# Exploring a nanobody interface with the Z-binding domain of an RNA deaminase

The target is the Z-binding domain of human double-stranded RNA-specific adenosine deaminase.

Target sequence: LSIYQDQEQRILKFLEELGEGKATTAHDLSGKLGTPKKEINRVLYSLAKKGKLQKEAGTPPLWKIAV

Starting nanobody, numbered sequentially rather than by an antibody scheme: QVQLVETGGGLVQPGGSLRLSCTASGFTFNGSPMNWVRQAPGKGLEWLSGILGLTGSTYYADSVKGRFTISRDNAKNTLYLQMNSLQPDDTAVYFCAKARRGGLESMINIGGYDYWGQGTQVTVSS

Here is the predicted structure of the unmutated complex.
Amino acid sequence: LSIYQDQEQRILKFLEELGEGKATTAHDLSGKLGTPKKEINRVLYSLAKKGKLQKEAGTPPLWKIAV
Amino acid sequence: QVQLVETGGGLVQPGGSLRLSCTASGFTFNGSPMNWVRQAPGKGLEWLSGILGLTGSTYYADSVKGRFTISRDNAKNTLYLQMNSLQPDDTAVYFCAKARRGGLESMINIGGYDYWGQGTQVTVSS
């Protein structure tokens, strides 16, 4: 798998394990997955564009599995 | 109507292998978190393994880790449990079940499952 496909799976796994309806920040994901926040953000926005995640607006934004 | 139908149980010698199947109908199987649970004679329910619906990530109880493998075939609406190195204390009725929600806490919360199969008997004996 490409490095980006691997990161997509890791982020989706984390959010799925957290539970439907629960959201977290790019900062939390970055710390938990050991991946720079800039890379986490790039993948989060890509997954949201694909309809797999929902972004909740805010400072910082919150991310969760899309319904 | 929702159905979960387990097959593949039977009698096997110690050290043997069995593959259980669970065919689902009446709900959207793709995306559903699915589990295997067993009940040994005279004992309570024991969660064995689960597979998350979105990522397909798999989880195992320590008692079966390394010996059992959960998998799914979404095209066939079928959940599997490959059981290797079976021992007499693996004797039980094995159930497939759908967790209510994704997430590890929901997966291992047996009391909160939406749907259950009727179970298939596995007997490990000389």

All structures and binding changes described here are computed predictions, not measurements.

## 1. Asn30Ser/Glu105Asp

The first candidate shortens two binder side chains, Asn30 in CDR1 and Glu105 in CDR3. Neither has contacts to report, because the starting nanobody cannot be placed reliably on the target. The prediction is just as poor with the replacements, so the starting design remains the incumbent, the best so far.

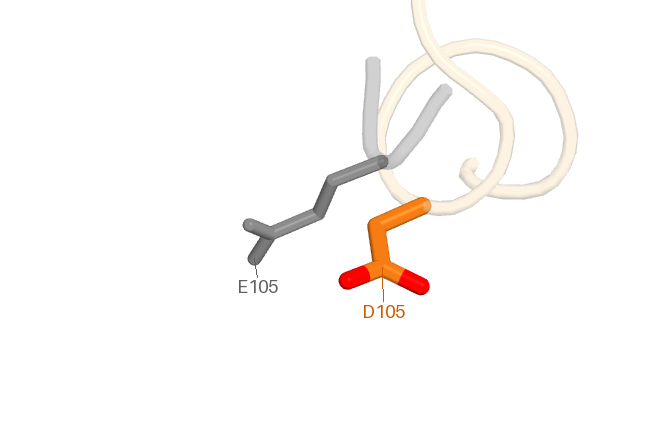
Glu105Asp, with the old side chain gray and the new one orange; target residues, blue in these close-ups, are too distant to appear. Here and below, any dashes link polar atoms that lie close in one sampled model; the description keeps to bonds found in a majority of the models.

## 2. Pro33Ala/Gly102Pro

These replacements remove a proline from CDR1 and add one to CDR3, changing where the backbone is constrained. Again, the old residues have no defined partners. The candidate comes out neither ahead nor behind in the prediction. Its placement is still uncertain, and both replacements are dropped.

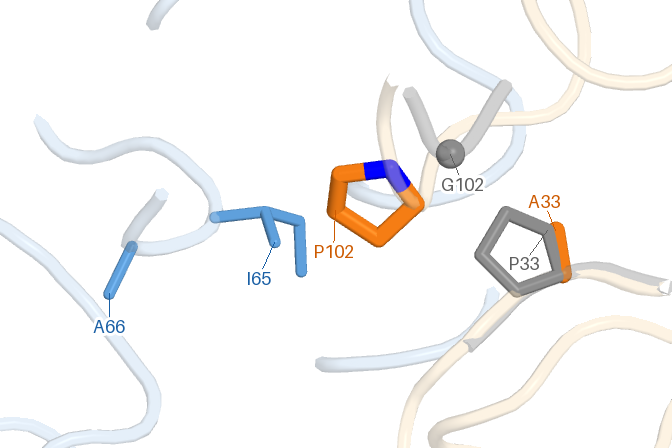
Pro33Ala/Gly102Pro near target Ile65 and Ala66, with the old binder overlaid on the new pose.

## 3. Leu52Phe/Gly102Ile

Leu52 in CDR2 becomes aromatic, and Gly102 in CDR3 gains a branched hydrophobic side chain; neither has assignable contacts beforehand. Together, the replacements are predicted to strengthen binding greatly, and this candidate becomes the incumbent.

The nanobody now settles against the end of a target helix and the loop that follows. Phe52 lies against target Glu16 and Glu17. Ile102 also touches Glu16, while its backbone hydrogen-bonds with target Glu20. Glutamate has a nonpolar stretch beneath its charged tip, which plausibly gives these hydrophobic groups a surface to rest on. This comparison alone cannot divide the credit between them.

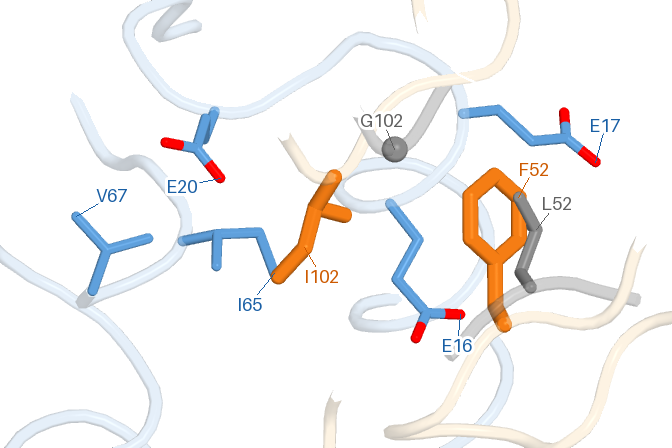
Leu52Phe/Gly102Ile with target Glu16, Glu17, Glu20, Ile65 and Val67.

## 4. Phe52Leu

Binder Phe52, which spans target Glu16 and Glu17, returns to leucine. The reversal is expected to hurt, so phenylalanine stays.

Leucine reaches only Glu16. Nearby contacts shift too: binder Gly53 gains a hydrogen bond to target Glu16, while binder Gly103 loses one. The broad ring probably covers the adjacent glutamates better than leucine can.

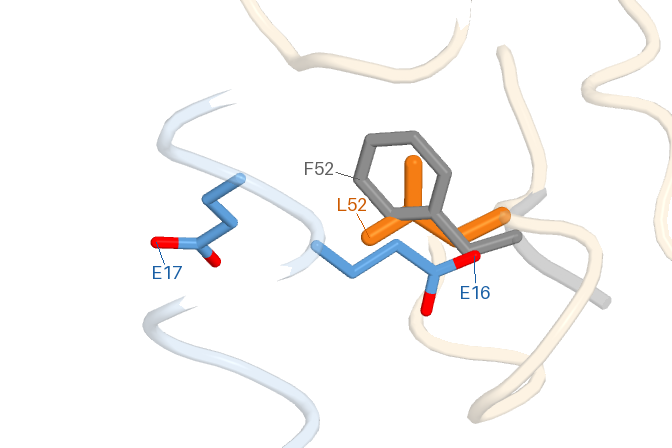
Phe52Leu beside target Glu16 and Glu17.

## 5. Leu54Ile/Ser57Thr

Both replacements put beta-branched side chains into CDR2. Leu54 touches target Glu16 and Ile65 and hydrogen-bonds to Glu16 through its backbone; Ser57 rests against target Lys13. The pair is predicted to be harmless but no real help, and the incumbent stands.

The new residues keep the same partners, as conservative changes often do, although binder Thr55 loses its packing against target Glu16.

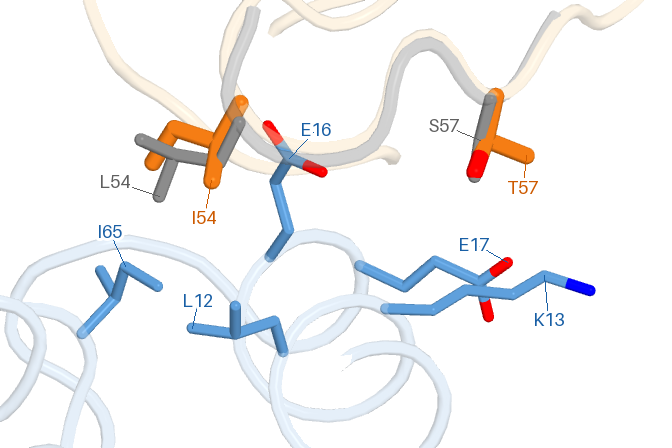
Leu54Ile/Ser57Thr with target Leu12, Lys13, Glu16, Glu17 and Ile65.

## 6. Leu54Ile

Now binder Leu54, still against target Glu16 and Ile65, is replaced alone. This candidate comes out slightly ahead in the prediction and becomes the incumbent.

Ile54 preserves the old contacts and also reaches target Leu12. Its shape may fit the hydrophobic surface of Leu12 and Ile65 a little better. Ser57Thr may have offset this gain in the previous candidate, but the difference is small.

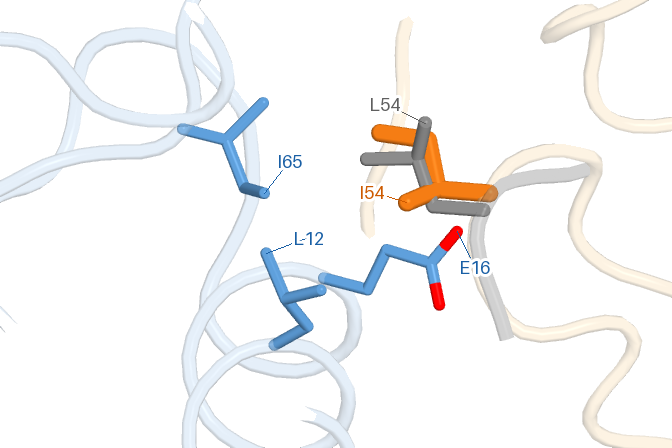
Leu54Ile beside target Leu12, Glu16 and Ile65.

## 7. Phe52Leu

With Ile54 in place, leucine again replaces the binder ring that covers target Glu16 and Glu17. The replacement is predicted to weaken binding and is discarded.

Position 52 once more loses Glu17, and Ile54 no longer reaches target Leu12. New contacts, including a salt bridge from binder Arg101 to target Glu20, apparently do not compensate. The preference for phenylalanine thus holds in two backgrounds.

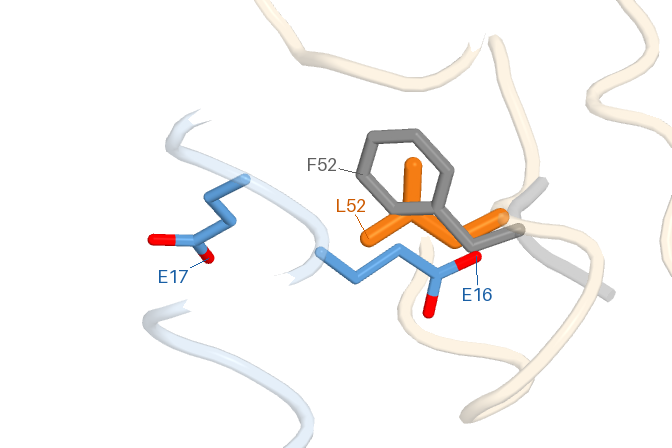
Phe52Leu with target Glu16 and Glu17.

## 8. Gly103His

Gly103 in CDR3 shares a main-chain hydrogen bond with target Glu16. Putting histidine here is predicted to impair binding severely, so glycine is retained.

The nanobody no longer has a dependable placement. Glycine probably allows a close approach or a backbone conformation that a bulky side chain prevents.

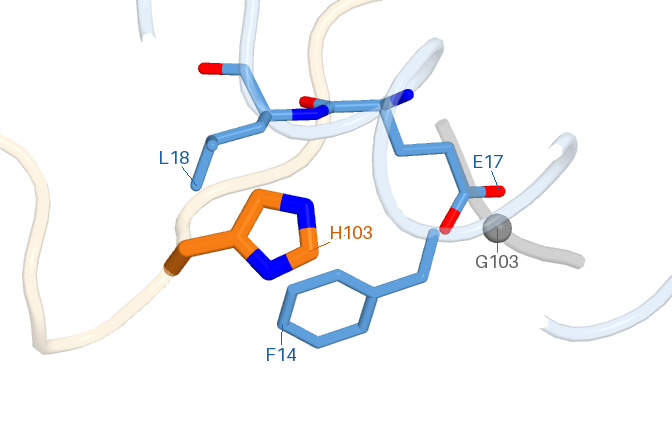
Gly103His near target Phe14, Glu17 and Leu18, with the old binder overlaid on the new pose.

## 9. Ile102Ser/Leu104Asn

Two hydrophobic CDR3 residues become polar. Ile102 touches target Glu16 and hydrogen-bonds with target Glu20, while Leu104 lies against target Glu17 and bonds to its backbone. The candidate comes out far behind in the prediction, leaving the incumbent unchanged.

No convincing arrangement of the complex remains. Serine and asparagine could make the same backbone bonds, so lost nonpolar packing is a likely cause, though either replacement could be responsible.

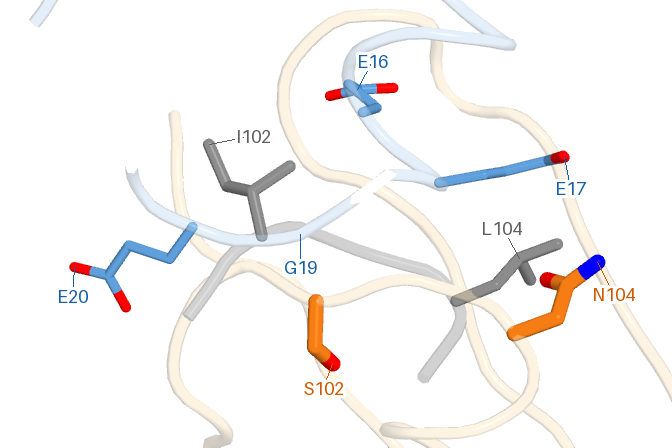
Ile102Ser/Leu104Asn near target Glu16, Glu17, Gly19 and Glu20, with the old binder overlaid on the new pose.

## 10. Pro33Gly/Ile108Leu

This candidate changes Pro33 in CDR1 and Ile108 in CDR3, neither of which touches the target consistently. The pair is predicted to improve binding, and both replacements enter the incumbent.

The new residues make no lasting contact either. Elsewhere, binder Gly53 gains a backbone hydrogen bond to target Glu16, and binder Ile102 reaches target Ile65. Binder Ile54 and Thr55 lose packing against target Leu12 and Glu16, respectively. The loops may settle differently, but these contacts do not clearly explain the gain, and neither replacement can be credited alone.

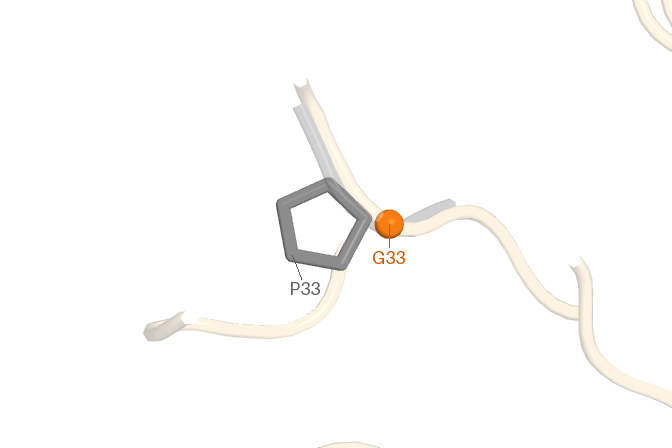
Pro33Gly, with no target residue near enough to be drawn.

## 11. Ile102Gly

Binder Ile102 now nestles against target Glu16, Ile65 and Val67, with its backbone bonded to target Glu20. Restoring the original glycine is expected to hurt badly, and isoleucine is kept.

Gly102 retains a hydrogen bond to Glu20 but loses the packing and the pairing between main chains. New hydrogen bonds from binder Tyr59 and Arg101 do not rescue it. This isolated change suggests that the isoleucine side chain anchors CDR3.

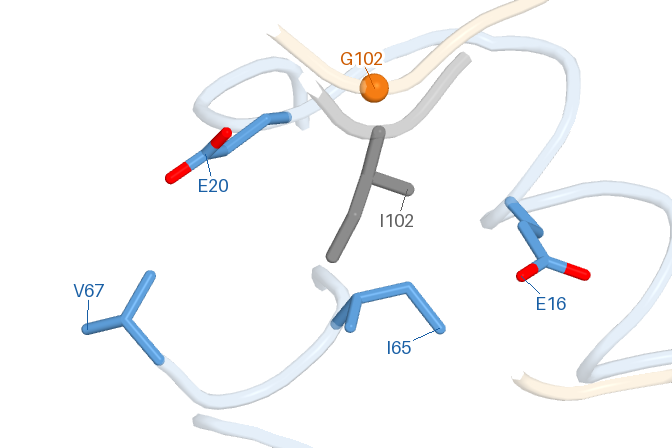
Ile102Gly with target Glu16, Glu20, Ile65 and Val67.

## 12. Ile54Lys/Thr55Lys

Lysines replace two CDR2 neighbours. Ile54 touches target Glu16 and Ile65; Thr55 touches target Leu12 and Lys13 and hydrogen-bonds to Glu16 through both backbone and side chain. The pair is predicted to be very harmful and is not carried forward.

The binder's position becomes uncertain. Positive charge might seem suited to a glutamate-rich site, but long, charged side chains probably fit poorly beside the target's Leu12, Ile65 and positive Lys13.

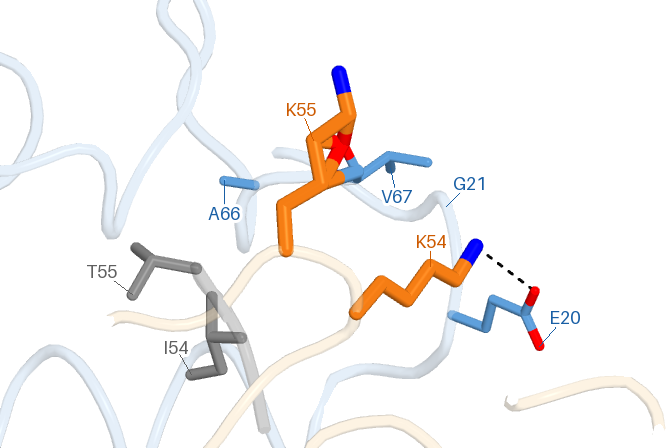
Ile54Lys/Thr55Lys near target Glu20, Gly21, Ala66 and Val67, with the old binder overlaid on the new pose.

## 13. Thr55Gln

Here only binder Thr55 changes, putting a longer polar side chain at its meeting point with target Leu12, Lys13 and Glu16. Binding is predicted to weaken sharply, so the incumbent holds.

Again, the complex cannot be modelled with confidence. Polarity alone seems insufficient: threonine probably holds its hydroxyl at a suitable distance from Glu16 while remaining compact enough to sit against the helix.

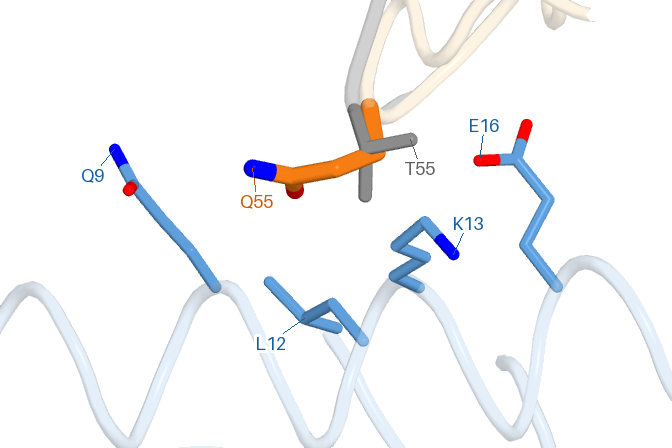
Thr55Gln with target Gln9, Leu12, Lys13 and Glu16.

## 14. Leu104Arg

Arginine replaces CDR3 Leu104, whose steady contact in the incumbent is a main-chain hydrogen bond with target Glu17. The candidate comes out behind in the prediction, and leucine stays.

Arg104 keeps that bond and lies against Glu17 without forming a salt bridge. Meanwhile, binder Tyr59 loses its packing against Glu17, and binder Ile102 loses target Ile65. Accommodating arginine may disturb these contacts without a compensating charge pair.

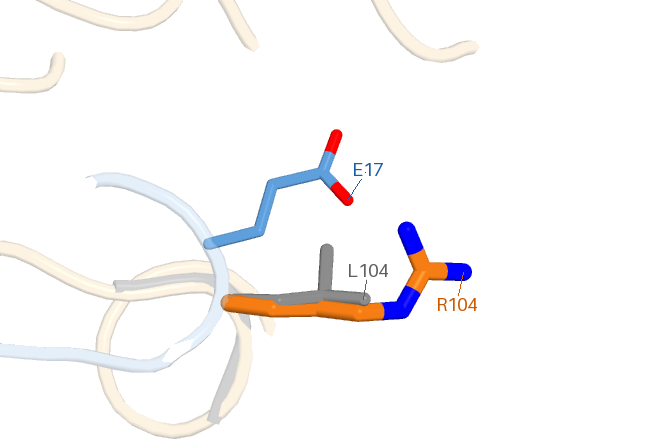
Leu104Arg beside target Glu17.

## The final design and what the target favors

Candidate 10 is the best overall, carrying Pro33Gly/Leu52Phe/Leu54Ile/Gly102Ile/Ile108Leu. It comes out far ahead of the start in the prediction, with moderate confidence in its interface.

Final sequence: QVQLVETGGGLVQPGGSLRLSCTASGFTFNGSGMNWVRQAPGKGLEWLSGIFGITGSTYYADSVKGRFTISRDNAKNTLYLQMNSLQPDDTAVYFCAKARRIGLESMLNIGGYDYWGQGTQVTVSS

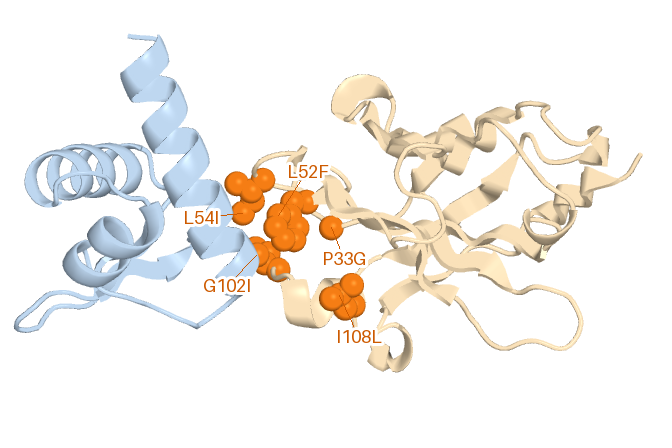
The final complex, with the target pale blue, the binder pale orange and side chains that differ from the start shown as orange spheres.

The predictions favor a binder that surrounds target Glu16 and Glu17 with close packing and backbone hydrogen bonds. In CDR2, they favor an aromatic ring at 52 across both glutamates, a compact hydroxyl-bearing threonine at 55 and, slightly, isoleucine over leucine at 54. In CDR3, they favor a hydrophobic isoleucine at 102 reaching target Ile65 and Val67, glycine at 103, and leucine over arginine at 104. The backbone of this stretch bonds to target Glu20, Glu16 and Glu17. Binder Gly33 and Leu108 are favored as a pair, presumably through loop shape.

Around this core, binder Tyr59 hydrogen-bonds to target Glu17 and binder Glu105 forms a salt bridge with target Lys22, although neither contribution is tested in isolation.

The predictions argue against shrinking binder positions 52 or 102, enlarging 55 or 103, or making 102 and 104 polar together. They also disfavor paired lysines at 54 and 55 and arginine at 104: at these positions, fit appears to matter more than matching the target's negative charge.